Client: My target is lysozyme: MPPGELRMGDLGLDLIRHFEGFESEAYQDSVGVWTIGYGHTSNVRSGMVVTDGEAAQLLRGDVRDSAVAVQRRVEVPMLQQEFDALVSWTFNLGQGNLKASTLLKELNAGEHGKVPNEMRRWTRAGGEILDGLVRRRNSEANLWATGELKFDA
My starting nanobody is: QVQLQESGGGLVQAGGSLRLSCAASGTIFSEFETGWYRQAPGKERELVASILGRHMRFYADSVKGRFTISRDNAKNTVYLQMNSLKPEDTAVYYCAVRLLGWNIDPDEGSYWGQGTQVTVSS

Predicted starting complex, target first:
């Protein structure tokens, strides 16, 4: 399917929700930013409360820029599961990293089979491999390859 | 094309506070890993703090609980709030953006500002 016709599906959102954690009541993060749901910060105020369903809708909105970046940057057909995985990856790491990645170069050359390993290369922050990023990349790579969610311990 | 401008350095007494700022043009901080490094005389440059994605923040052990990294996406600016400063924090502090991830030589994958001096007197 052409990337421009794809939209973030439920599997991609479920993957993100697994790793981002849920807070029903507004709180201030470590730098004082008002936050609610699955890391949502726009128009959040003290005393706000959301249901899980409302937080999921906020997350769908928050992913939109990453979904648009994938639609714009990918020049080859994708499966829905591949789109969802890559949007999750892009949302976590930033669309600048998508633009600059070897992952994108290989994908646009038609090398869909190389993408899972390219995703797994992105496990470092601050120079250190983080177990949480390893697990998140593995789930994204598995969603890409198989269309199923799998979460390792 | 990528330009990073640090500000906010200076001389401060031990126990004091400073806030460093780094404004960027030619890149968007929220799209990459962005952070602060420091280099004291005779020492190698070391990571102080970084931010990746929406919320992921990392700190060197020597500054945990005293330093806080934050980012204002509207101003395309990253900050380092430095509290409870010690003479050992004296260094040139550099803003950096990491364009290519960590699987490549750290110096090759980053763009650096010119640095700002922080001096902590006893």
Where does it sit?

Consultant: Numbering each chain sequentially, CDR1 meets the target's Q95 to N97, CDR2 reaches D29, Y38, G39 and F91 to L93, and CDR3 lies against the loop at R124 to G127. All structures and effects on binding here come from computation, not experiment. Each candidate modifies the best design so far, the incumbent, and replaces it only by improving on it.

Client: In CDR3, G101 grazes the target's W122 and I104 has no steady contact. Does G101P+I104F make the binder stickier?

Consultant: No, it is predicted to be less sticky. P101 rests on W122 and F104 brushes the target's R124, but those contacts don't explain the loss.

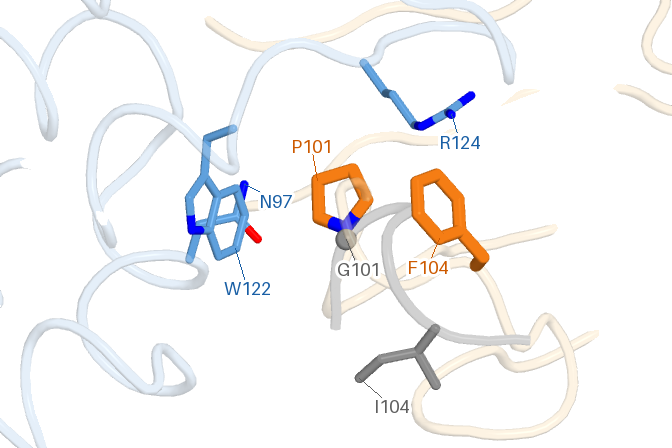
G101P+I104F near the target's N97, W122 and R124, with old side chains gray, new ones orange and target residues blue. Only one of the repeated predictions is pictured each time, with dashes for its possible hydrogen bonds; the discussion ignores those that don't recur across predictions.

Client: CDR3's W102 lies against the target's R124, G126 and G127, while S110 makes no lasting contact. Does W102D+S110L improve or spoil binding?

Consultant: It improves predicted binding and becomes the incumbent. D102 and the binder's N103 meet the target's W122, and N103 hydrogen-bonds to the backbone of T123 and R124. L110 stays uninvolved. The loop seems to settle differently, though neither swap can be credited alone.

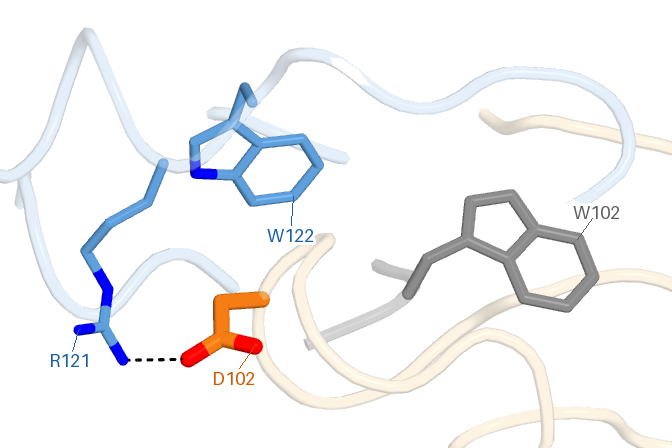
W102D by the target's R121 and W122, with the old binder laid onto the new pose.

Client: CDR2's R57 forms a salt bridge with the target's D29 and touches V31. Does R57P reduce affinity?

Consultant: Yes, predicted affinity falls sharply. Proline keeps V31 but cannot pair with D29, and the binder's R54 loses contacts with the target's E20, Y38 and G39. R57 probably steadies this stretch.

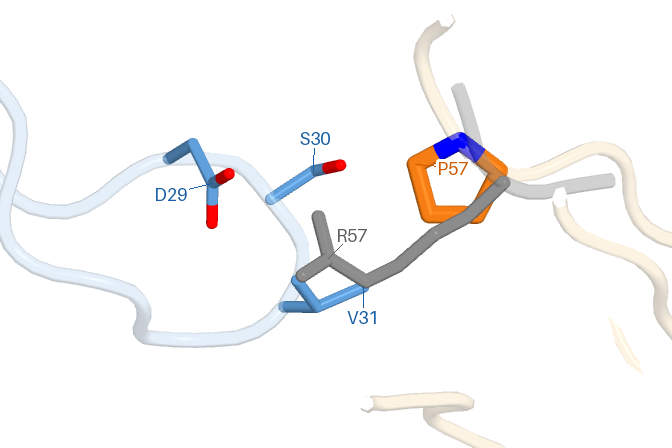
R57P beside the target's D29, S30 and V31.

Client: CDR1's F32 rests on the target's G96 and N97. CDR2's R54 pairs with E20, hydrogen-bonds to the Y38 and G39 backbone, and touches F91. Is F32N+R54Y worth synthesizing for tighter binding?

Consultant: No, it is expected to bind far worse. No reliable pose emerges, and either swap could be responsible.

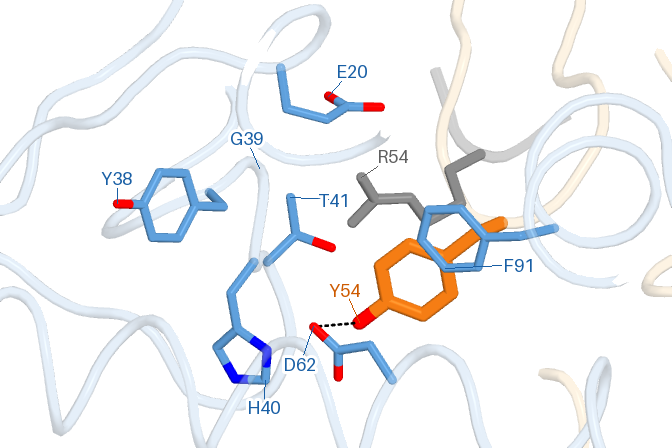
R54Y near the target's E20, Y38, G39 and F91.

Client: G101 now skims the target's A100, S101 and W122. Is G101L a weaker or stronger partner?

Consultant: Weaker, in the model. L101 gains a backbone hydrogen bond with the target's T102, so the contacts don't account for the decline.

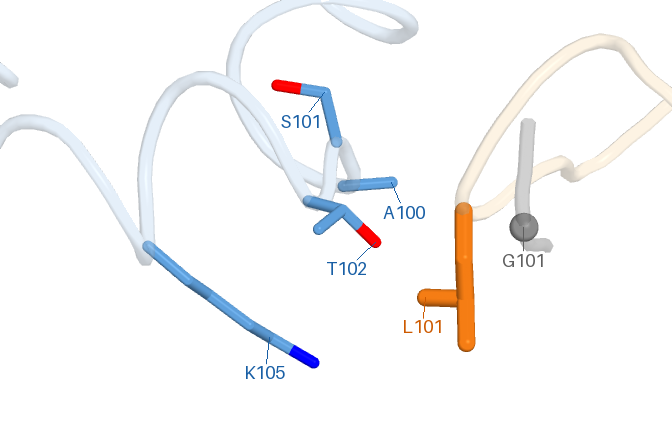
G101L near the target's A100, S101 and T102.

Client: I104 now touches the target's R121, and its backbone hydrogen-bonds to R124. Does I104F alone make the binder stickier?

Consultant: No, about equally sticky by prediction, so isoleucine stays. F104 keeps R121, while the R124 bond and N103's bond to the target's T123 disappear. The position seems to tolerate either hydrophobic side chain.

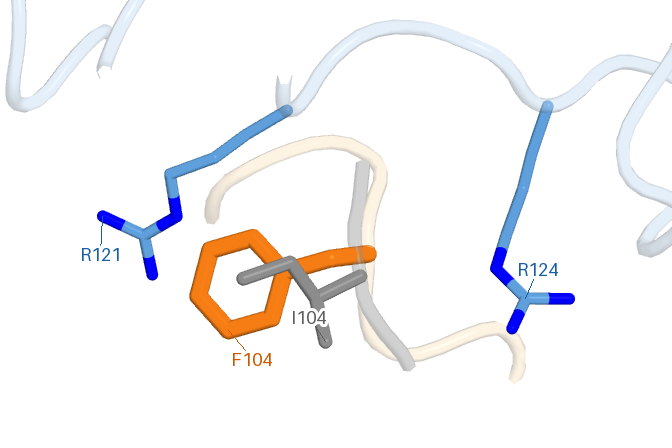
I104F beside the target's R121 and R124.

Client: CDR2's G53 lightly touches the target's N92 and L93. Does G53S help or harm binding?

Consultant: It badly harms predicted binding, leaving no dependable pose. Perhaps there is no room for a side chain, or the turn needs glycine's backbone freedom.

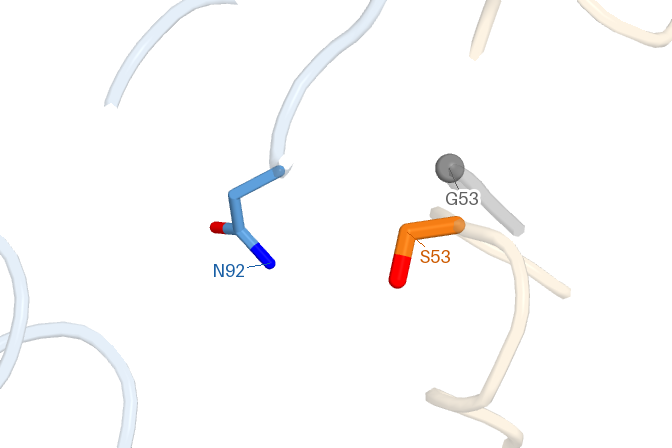
G53S next to the target's N92.

Client: CDR3's L100 has no persistent target contact. Does L100G lower affinity?

Consultant: No, it raises predicted affinity and joins the incumbent. G100 has no steady contact either, so any explanation is indirect: flexibility may help the loop settle.

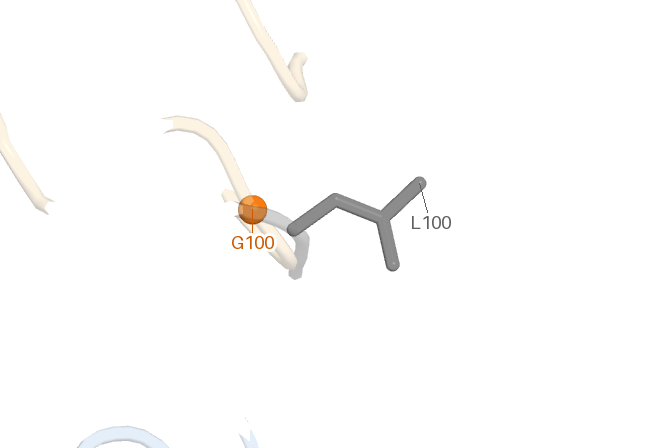
L100G, with no target residue close enough to draw.

Client: R54 still engages the target's E20, Y38, G39 and F91. Is R54F worth making?

Consultant: No, computed binding is much worse. F54 lies against the target's D62 and F91 and forms a backbone bond with F91, but the salt bridge and the bonds to Y38 and G39 vanish. An aromatic ring apparently cannot replace arginine's charge and hydrogen-bond donors.

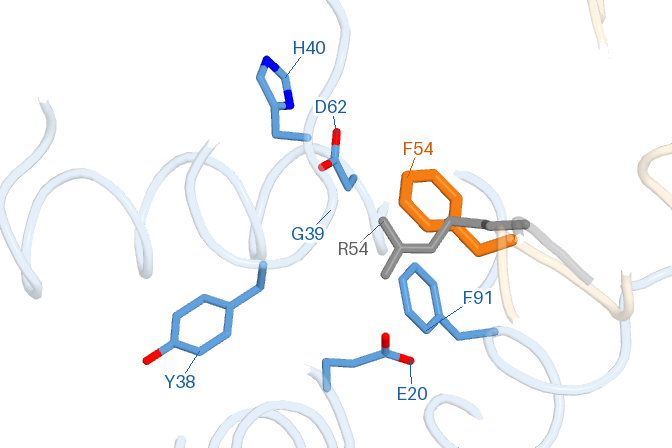
R54F among the target's E20, Y38, G39, D62 and F91.

Client: F32 still covers the target's G96 and N97. Is F32L a stronger or weaker partner?

Consultant: Much weaker, the prediction says. Leucine touches the same residues and the binder's D102 gains a salt bridge with the target's R121, but R54 loses contacts with E20, Y38 and G39. The ring may help position the whole binder.

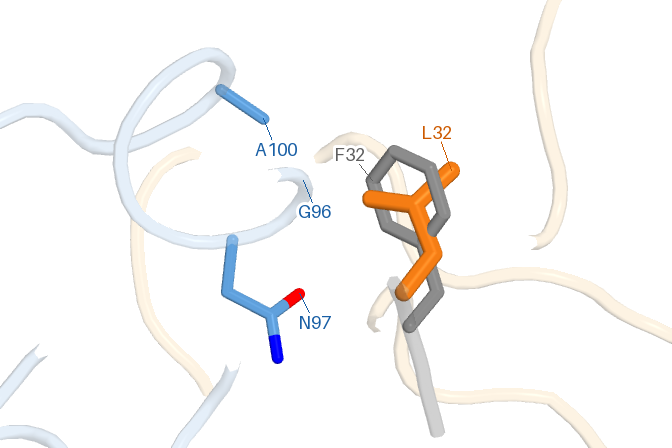
F32L against the target's G96, N97 and A100.

Client: CDR2's S50 just reaches the target's G126. Does S50R make the binder stickier?

Consultant: No, far less sticky in the model. Arginine still only grazes G126. The binder's E31 and E33 lose hydrogen bonds to the target's N97 and G126, R54 trades E20 for D62, and D102 nears the like-charged E118. The extra bulk probably shifts the binder.

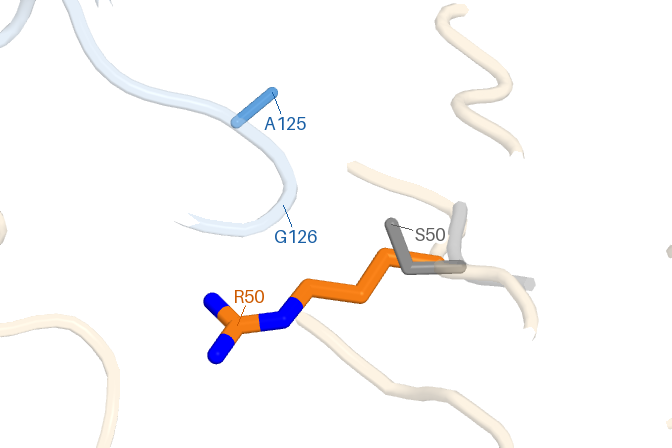
S50R near the target's A125 and G126.

Client: CDR2's L52 contacts the target's L93. D102 touches the target's S101, T102 and W122, hydrogen-bonding to that threonine's side chain and backbone. Does L52G+D102T improve or spoil binding?

Consultant: It severely spoils predicted binding, and the pose becomes uncertain. Losing leucine's hydrophobic contact or aspartate's carboxylate could matter; the pair cannot be separated.

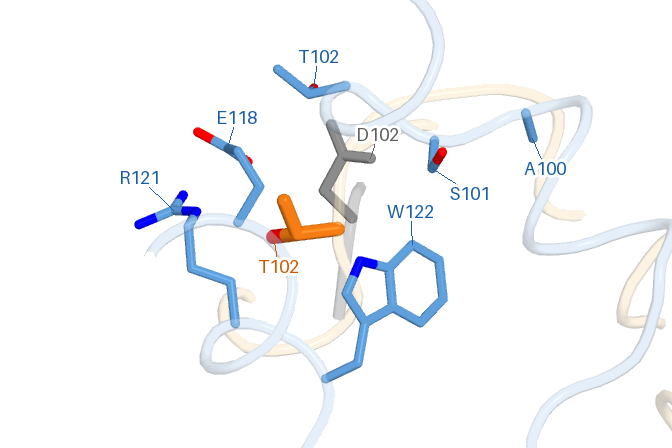
D102T near the target's S101, T102 and W122.

Client: CDR2's F58 sits against the target's A125. Does F58T reduce affinity?

Consultant: No, computed affinity rises, making this the incumbent. T58 touches the target's G126, and the binder's L52 picks up A125. A smaller side chain may let that target loop nestle closer.

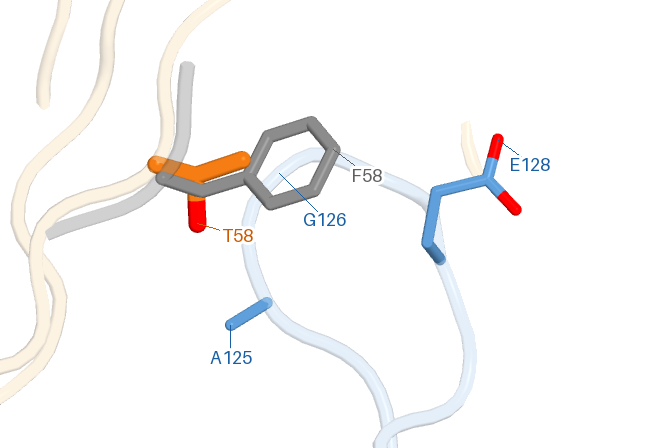
F58T near the target's A125, G126 and E128.

Client: G101 currently has no stable contact. Is G101P alone worth synthesizing?

Consultant: Probably not; predicted binding is about unchanged, so glycine stays. P101 gains a backbone bond with the target's T102 while the binder's D102 loses its hold there, plausibly an even trade.

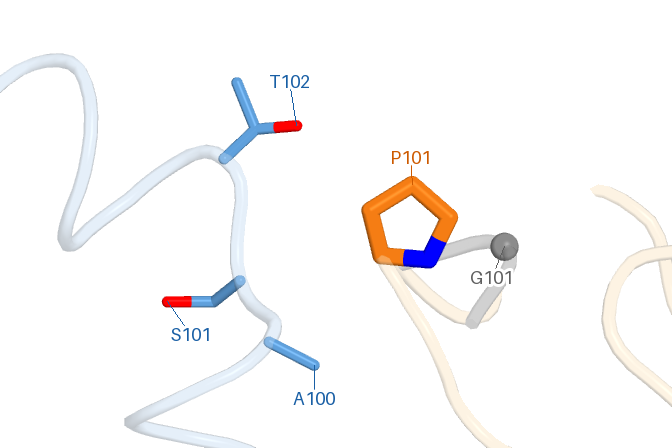
G101P near the target's A100, S101 and T102.

Client: CDR2's M56 nestles against the target's N92 and L133, while CDR3's E108 has no regular contact. Is M56R+E108G weaker or stronger?

Consultant: Far weaker by prediction, with no trustworthy pose. A charge beside hydrophobic L133 is a plausible cause, but E108G may contribute.

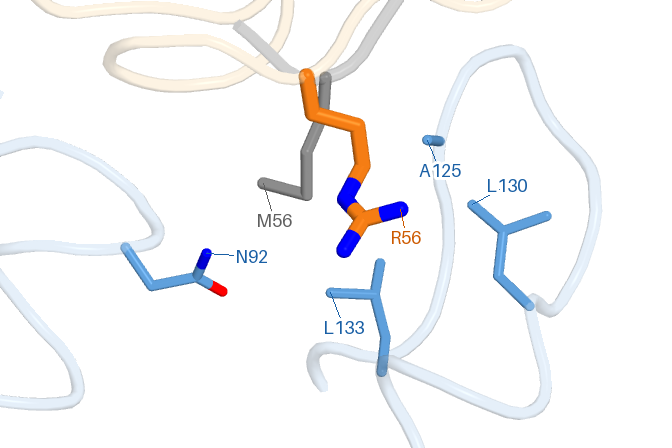
M56R near the target's N92, L130 and L133.

Client: R57 still pairs with the target's D29 and touches V31. Does R57I make the binder stickier?

Consultant: No, it is modelled as less sticky. Isoleucine holds neither contact, and the binder's R54 again loses contacts with Y38 and G39. As with proline, the missing salt bridge likely loosens CDR2.

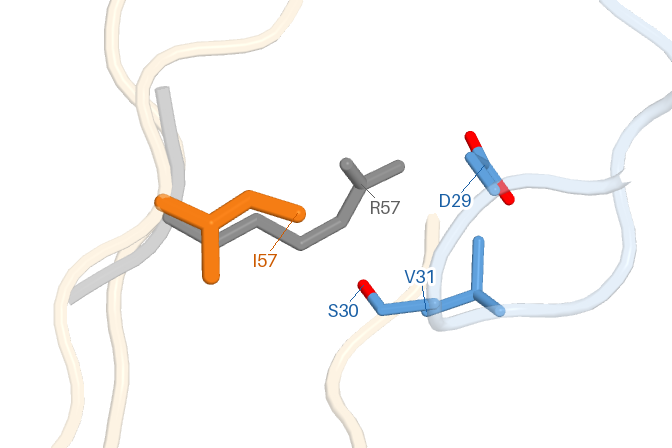
R57I beside the target's D29, S30 and V31.

Client: CDR3's D105 has no consistent target contact. Does D105R improve or spoil binding?

Consultant: Neither, the prediction suggests, so aspartate stays. R105 brushes the target's R124, and the binder's D102 loses W122. Position 105 seems too peripheral for its charge to matter much.

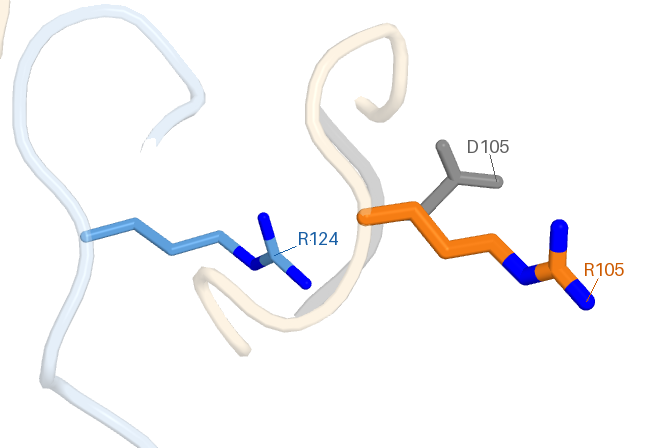
D105R near the target's R124.

Client: Which design comes out best?

Consultant: The one carrying F58T+L100G+W102D+S110L, predicted to bind far better than the start, with a confidently modelled interface: QVQLQESGGGLVQAGGSLRLSCAASGTIFSEFETGWYRQAPGKERELVASILGRHMRTYADSVKGRFTISRDNAKNTVYLQMNSLKPEDTAVYYCAVRLGGDNIDPDEGLYWGQGTQVTVSS

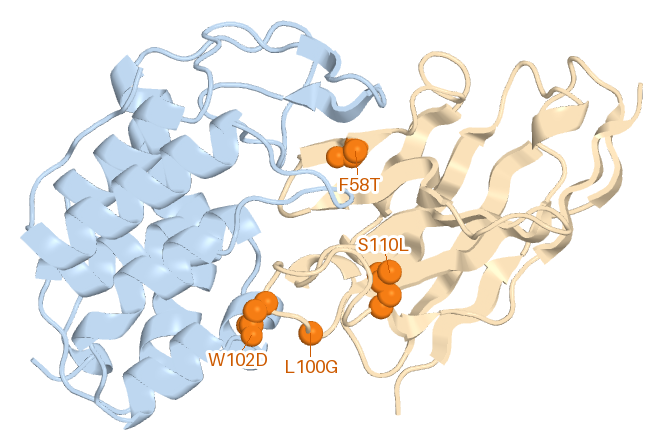
The final complex, target pale blue and binder pale orange, with side chains changed from the start as orange spheres.

Client: What does this target want from a binder?

Consultant: The predictions favor arginines at binder positions 54 and 57, pairing with the target's E20 and D29, and phenylalanine at 32 over G96 and N97. They favor small residues at 50, 53, 58 and 100. The best design also keeps hydrophobic L52 and M56 against the target's L93 and L133, and uses polar D102 and N103 to hydrogen-bond with the target's T102, T123 and R124, though none of those binder residues is changed in isolation.

They argue against hydrophobic replacements for either arginine, leucine at 32 or 101, and added bulk at 50 or 53. A new contact seems worth little if it displaces R54.